The target is the minor tail protein of Timquatrovirus, possibly just one domain of it.

Target sequence (residues written without a prefix): MNADDYTFGIRYEWLPDPDADPDDPANWREWVVPAATLAEAEGWLGAVAPAQADNPYVRGFGIVYSPKITWRPWPPGGD

Starting antibody Fv (heavy chain H: and light chain L:, each numbered sequentially): VH: EVQLQQSGAELVKPGASVKLSCTASGFTITDDDMHWVKQRPEQGLEWIGRIDPSNGNTKYDPKFQGKATITADTSSNTAYLQLSSLTSEDTAVYYCARFGEEPYWGQGTTLTVSS VL: DIVLTQSQKFMSTSVGDRVSVTCKASQNVALMLAWYQQKPGQSPKALIYSAFLRQSGVPDRFTGSGSGTDFTLTISNVQSEDLAEYFCQQLFLEPLTFGGGTKLEIK

The two are predicted to dock like this:
Amino acid sequence: MNADDYTFGIRYEWLPDPDADPDDPANWREWVVPAATLAEAEGWLGAVAPAQADNPYVRGFGIVYSPKITWRPWPPGGD
Amino acid sequence: EVQLQQSGAELVKPGASVKLSCTASGFTITDDDMHWVKQRPEQGLEWIGRIDPSNGNTKYDPKFQGKATITADTSSNTAYLQLSSLTSEDTAVYYCARFGEEPYWGQGTTLTVSS
Amino acid sequence: DIVLTQSQKFMSTSVGDRVSVTCKASQNVALMLAWYQQKPGQSPKALIYSAFLRQSGVPDRFTGSGSGTDFTLTISNVQSEDLAEYFCQQLFLEPLTFGGGTKLEIK
């Protein structure tokens, strides 16, 4: 896996309505904080997630990734 | 382009009700919660509440329970704020907004409650 | 309710200076803090999300920092068009709340 071919971020969920049922997934919202590199995402996760470990209104901290969009000429190669 | 277009200024008498509108373009209101915010010079910005237009669920700041009613019409892509039993304390600029990854505010609607 | 305190109500500076606007939350809001700029007669304009992410189109002289309870908006190389009021907002728990604002004056 070549990290330069991907974008990275940290992802978490939070429960914005403190009166809502926390066992109902529909009440949680998801947030992705984009990072320029895997190392940046790892640094942010390490700084933020431990500080929130006992916070009942946030959960699911982790690194996420997606391939960068690349454009290729049409038609594809001869194979 | 995202736009939140609010209805025009209102001048109303105490005791009346008013319904303010906020029409979205550039996105479908069922994509995000729609929020209403009150601004007065001495009290700053106060969150009134929000609606999830996909299911109609609402949440209000307790200070606005019984004063404010937030609704949405998904077919017209419009959110509404109804204020009842108006008093001079309701004189303010009212904003609709979406928050989240790309927050956007409407231009504001001035409500003046005067006898 | 989560109270956001902006301890400086007024700040005065000069073009080219660096200023910092602070916001202290009464409880942990994680990264769920936004900064807005409001010029007279206009609606708020978003500058910063998630404490440090810049809105598209916002100059990179605006930076946000902090997490949890202590947050800062820093304006480097202040420009004359930065004359405005600056608000923080927490988006972590309803009811959503705003700071009282900091008015920046440019000499």

All structures and binding outcomes described here came from a structure prediction model, and none was measured in an experiment.

The first step made three proline replacements, H:E101->P, L:L31->P and L:L53->P, and the result was more likely to bind than the starting design, by the model. In CDR-L1, L:L31 had rested only on V48, whereas the proline also reached Y12 and W44, fitting between a target strand and helix. In CDR-H3, H:P101 kept the glutamate's contact with W31, and in CDR-L2, L:P53 held on to V33 but let go of P34. Proline offers a compact nonpolar ring and restricts the backbone, either of which could suit this aromatic surface, though the credit could not be divided among the three. This design became the running best.

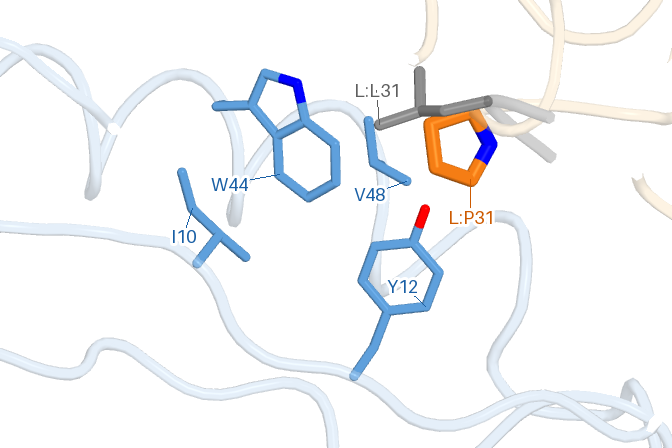
L:L31->P beside I10, Y12, W44 and V48, with the old side chain in gray, the new one in orange and target residues in blue. In every panel, a dashed line is a polar contact in that particular model; the discussion ignores those that don't recur across predictions.

The second step combined L:P31->A, L:Y49->V and L:F92->S, which together were predicted to be tolerated, with no real change. Alanine retained only V48, and in CDR-L3 the serine gave up the phenylalanine's packing against N55, Y57 and V58. Meanwhile the framework valine settled against W31, where the tyrosine had merely grazed P34. Either that gain offset the losses or the lost contacts mattered little. The running best stayed as it was.

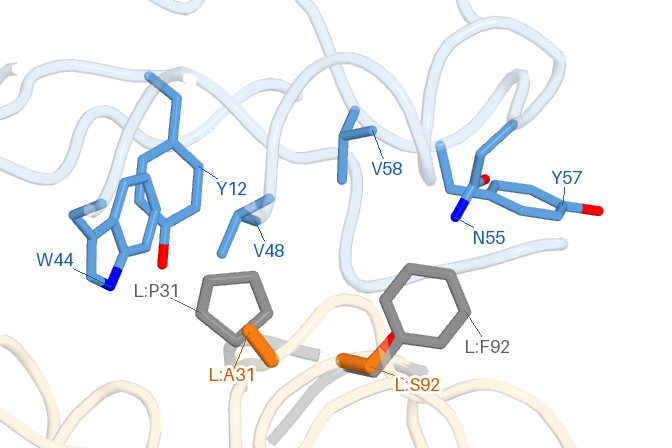
L:F92->S and L:P31->A, shown with Y12, W44, V48, N55, Y57 and V58.

Next came H:D33->E, H:F99->Y and L:A30->E, a set predicted to be severely damaging. H:D33 had formed a salt bridge with R29, H:F99 had lain at the edge of W31, and the backbone of L:A30 had hydrogen-bonded to Q52. The model could not place the variant reliably, so there were no new contacts to read. A longer acid might have misaligned the salt bridge, or a charge near V48 might have been unwelcome, but neither idea was tested alone.

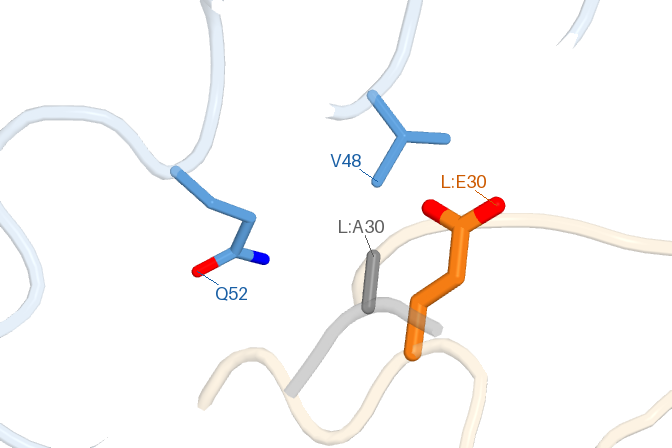
L:A30->E next to V48 and Q52.

With H:P101->L, L:P31->V and L:S50->G, the fourth step gave a design less likely to bind, by the model. It removed two prolines that had packed on W31 and on Y12, W44 and V48, along with the serine hydrogen-bonded to Y12. Again the position of the antibody was uncertain. All three replacements allow more backbone freedom, so looser loops were one possible cause.

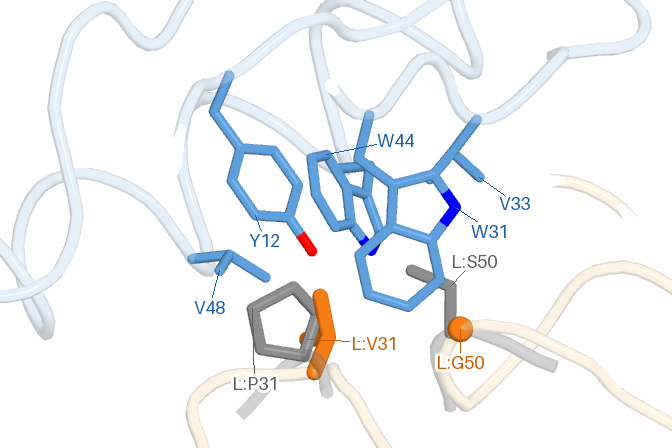
L:P31->V and L:S50->G among Y12, W31, V33, W44 and V48.

The single replacement L:P31->D was predicted to be tolerated, leaving the outlook about the same. Aspartate traded the proline's nonpolar packing for a hydrogen bond to Y12, while L:S50 picked up W31 and the backbone of L:F92 bonded to W14. The site apparently accepted either packing or a polar bond to the tyrosine, so proline was not essential. With nothing gained, the running best kept it.

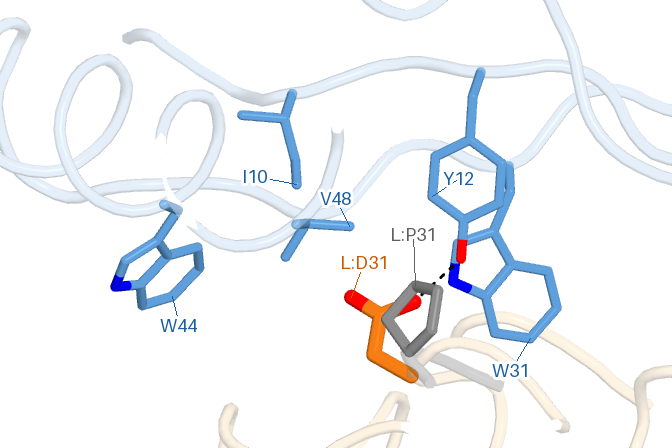
L:P31->D with I10, Y12, W31, W44 and V48.

In the sixth step, L:A30->L was predicted to be advantageous. Leucine preserved the backbone hydrogen bond to Q52 and added packing on V48, which alanine had not provided. Nearby, L:N28 gained a hydrogen bond to the backbone of A51 and L:P53 met W44, although a few contacts elsewhere slipped away. Covering an exposed valine with an aliphatic side chain plausibly seated CDR-L1 better along the helix. This became the running best.

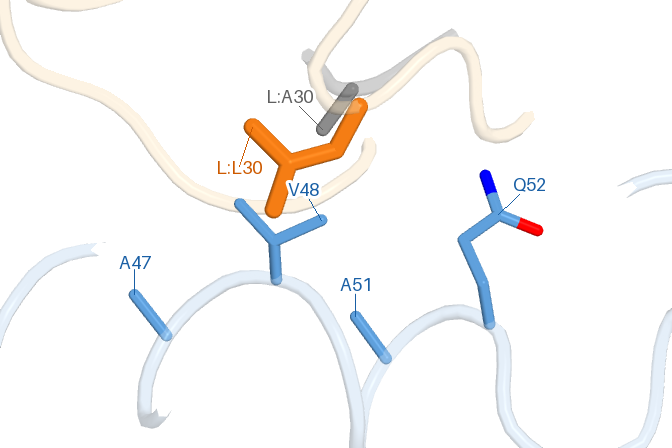
L:A30->L against the helix bearing A47, V48, A51 and Q52.

Pairing H:P101->E with L:L30->T made the antibody much less likely to bind, by the model. The direct contacts hardly explained it: threonine kept both V48 and Q52, and glutamate kept W31 while adding a hydrogen bond to the backbone of V32. However, the bond from L:N28 to A51 and the packing of L:P53 on W44 both disappeared. The cost may have come from that shift or from putting more polar groups on nonpolar surface.

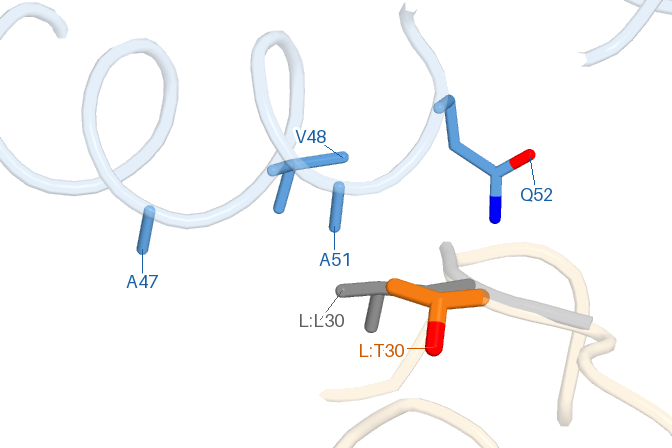
L:L30->T alongside A47, V48, A51 and Q52.

The eighth step, H:R50->E in CDR-H2, was predicted to be highly damaging on its own. The arginine had made a salt bridge with D17, despite lying near the like charge of R29. No dependable arrangement emerged for the glutamate variant. Reversing the charge presumably turned attraction to the acidic loop into repulsion, and any benefit from R29 did not make up for it.

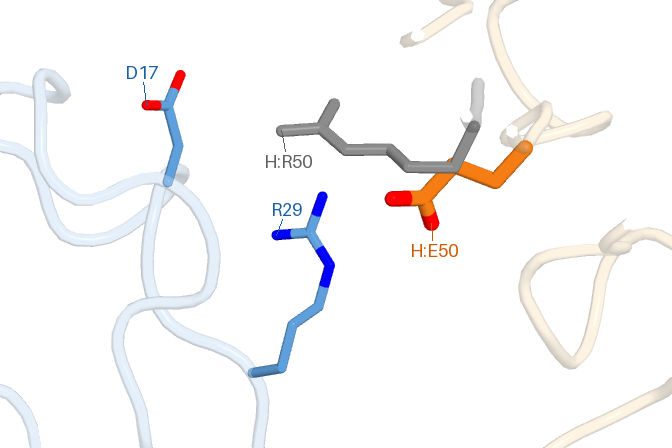
H:R50->E with D17 and R29.

H:N55->F and H:G100->W followed, and the model judged the result far less likely to bind. Both original residues had only brushed the target. Phenylalanine now packed on A26, and tryptophan lay against W14, E30 and W31, with a hydrogen bond to the E30 backbone. These added contacts did not account for the decline. One possibility was that CDR-H3 needed glycine to adopt its shape.

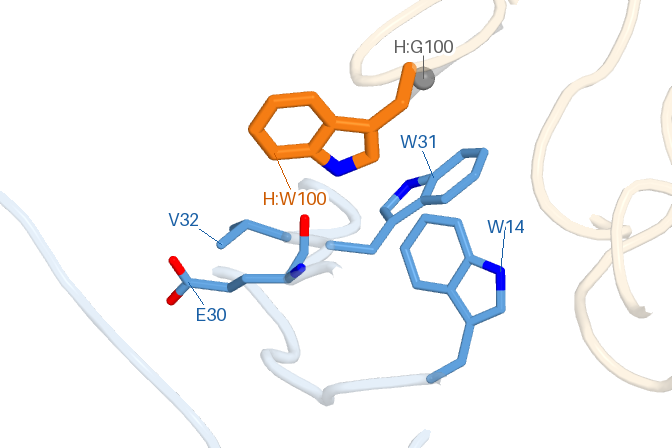
H:G100->W near W14, E30, W31 and V32.

The tenth step introduced H:G100->L and L:L93->W, with an effect predicted to be damaging. Tryptophan simply took over the leucine's contact with P18. The new heavy-chain leucine packed on W14 and W31, but H:P101 and L:L91 both lost their packing on W31. A side chain in place of glycine seemed to displace its neighbors from that ring, though the tryptophan could also have contributed.

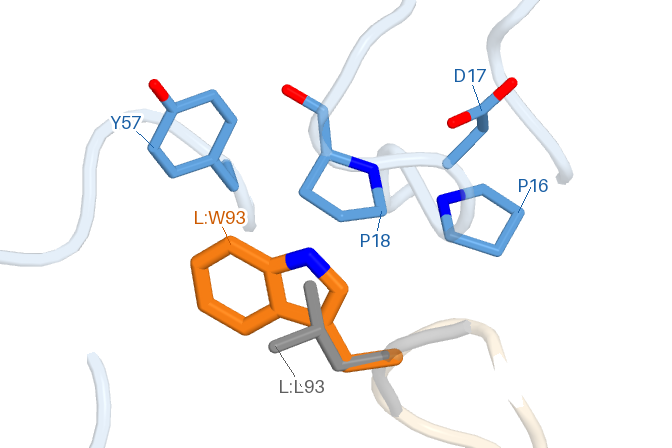
L:L93->W beside P16, D17, P18 and Y57.

A design carrying H:G100->S, L:F92->Y and L:L93->F was less likely to bind, by the model. L:Y92 exchanged packing on V58 for hydrogen bonds to N55 and W14, and L:F93 reached Y57 as well as P18. Even the small serine contacted W14 and W31, while H:P101 again lost W31 and L:N28 lost its bonds to A51 and Q52. Every replacement of H:G100 had now accompanied a decline, which suggested a preference for glycine, although none had been made in isolation.

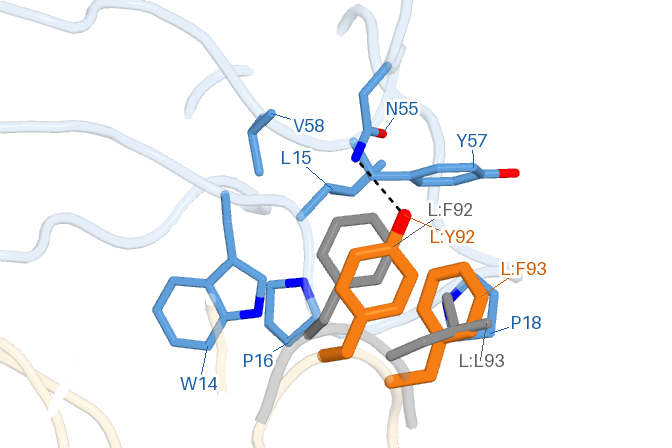
L:F92->Y and L:L93->F, shown with W14, P16, P18, N55, Y57 and V58.

The twelfth step, H:P101->D alone, was predicted to be damaging. Proline had packed on W31, but aspartate only skimmed W31 and V32. The contacts of L:N28 with A51 and L:P53 with W44 vanished, as they had in the seventh step. Since designs with leucine or glutamate here had also fared poorly, proline's shape and rigidity probably mattered beyond its lack of charge.

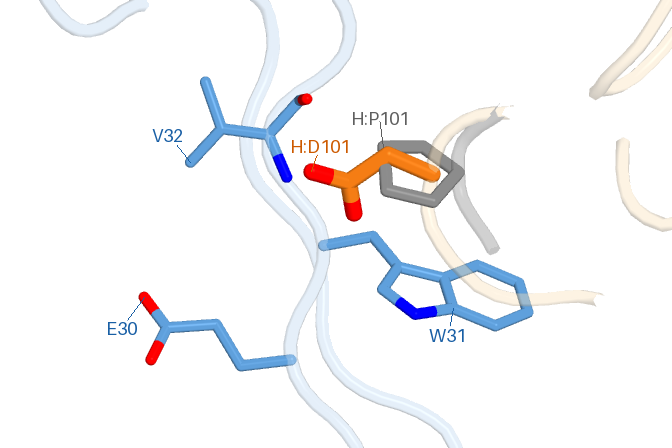
H:P101->D by E30, W31 and V32.

Replacing the CDR-L1 leucine, L:L30->Y, left the antibody less likely to bind, by the model. Tyrosine made the same contacts with V48 and Q52, and L:L93 regained Y57, so the contacts offered no clear explanation. Taken with the alanine and threonine variants, the result suggested that this spot on the helix favored a medium-sized aliphatic group.

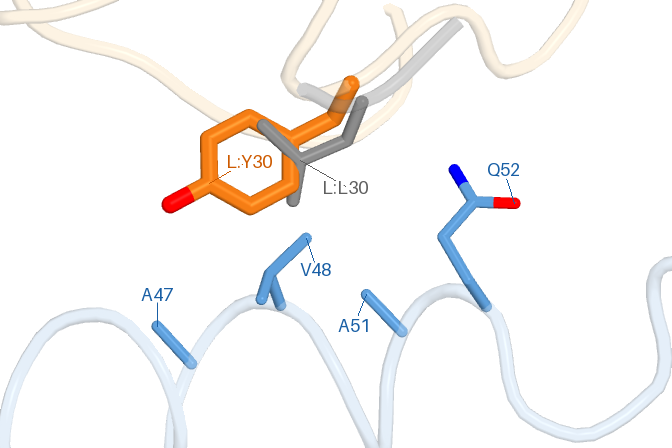
L:L30->Y facing A47, V48, A51 and Q52.

The fourteenth step joined H:T28->F with L:Y49->L and was predicted to be advantageous. Neither threonine nor phenylalanine at the CDR-H1 position engaged the target consistently. L:Y49 had only grazed V33 and P34, whereas leucine packed on W31. H:F99 also closed onto W31, and H:P101 extended to V32 and V33. The smaller framework residue may have let CDR-H3 settle along the strand. That made it the likelier contributor, although it was not isolated, and valine had reached W31 in the second step without a net gain. Both replacements entered the running best.

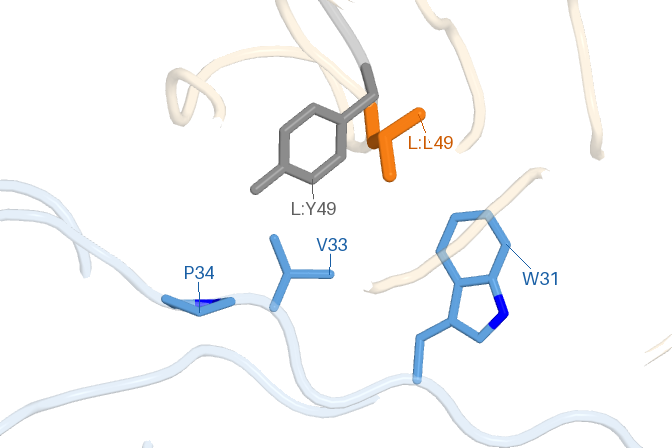
L:Y49->L with W31, V33 and P34.

H:F99->N was then predicted to be damaging. Phenylalanine had packed on W31, while asparagine made no lasting contact with the target. H:P101 also lost V32 and V33, and L:S50 lost its packing on Y12. The ring therefore appeared both to cover the tryptophan and to support the surrounding loop. The running best kept it.

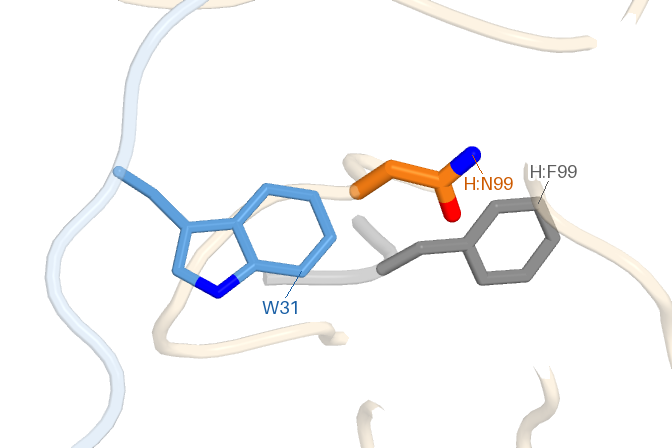
H:F99->N next to W31.

In the sixteenth step, H:R50->Y with H:D52->S gave a design far less likely to bind, by the model. Tyrosine hydrogen-bonded to R29 but could not replace the salt bridge to D17, and serine, like the aspartate, stayed at the margin of R29. H:K59 lost its salt bridge to D19, and H:F99 came off W31. Together with the earlier charge reversal, this pointed to the arginine as an anchor for the acidic loop.

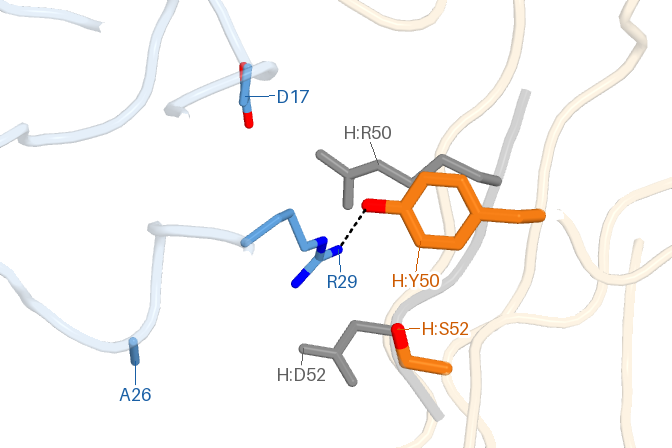
H:R50->Y and H:D52->S among D17, A26 and R29.

The best design overall came from the fourteenth step and carried H:T28->F, H:E101->P, L:A30->L, L:L31->P, L:Y49->L and L:L53->P. By the model, it was far more likely to bind than the starting antibody, although its interface was predicted with only moderate confidence.

Final sequence: VH: EVQLQQSGAELVKPGASVKLSCTASGFFITDDDMHWVKQRPEQGLEWIGRIDPSNGNTKYDPKFQGKATITADTSSNTAYLQLSSLTSEDTAVYYCARFGPEPYWGQGTTLTVSS VL: DIVLTQSQKFMSTSVGDRVSVTCKASQNVLPMLAWYQQKPGQSPKALILSAFPRQSGVPDRFTGSGSGTDFTLTISNVQSEDLAEYFCQQLFLEPLTFGGGTKLEIK

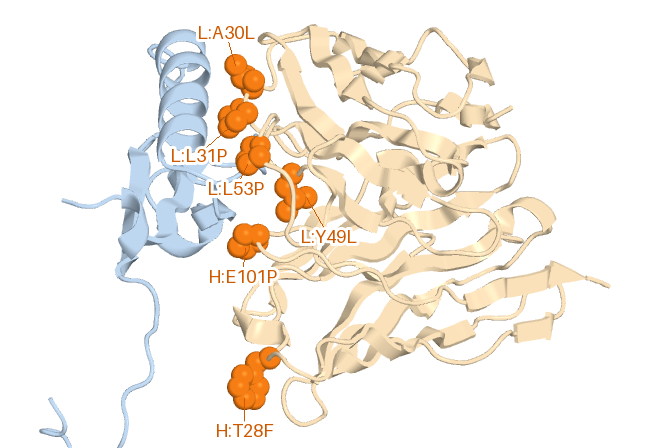
The whole final complex, with the target in pale blue, the binder in pale orange and the side chains that differ from the start as orange spheres.

The predictions favored close nonpolar packing on the target's strands and helix, flanked by complementary charges. Around W31, V32 and V33, they preferred the ring of H:F99 and the compact H:P101, probably helped by aliphatic L:L49 and an unchanged H:G100. Along the helix, they favored L:L30 on V48, with its backbone and L:N28 bonding to Q52. L:P31 and L:P53 covered the patch around Y12 and W44, though aspartate was tolerated in place of L:P31. The acidic loop at D17 and D19 called for positive partners, H:R50 and H:K59, while H:D33 paired with R29 and CDR-L3 made backbone hydrogen bonds to W14 and P16.

The predictions argued most clearly against losing the charge of H:R50, or placing short polar residues at H:F99 or H:P101 or a tyrosine at L:L30. Adding a side chain at H:G100 also looked unfavorable, though only in combinations, and extra bulk or extra contacts did not by themselves make a design more likely to bind.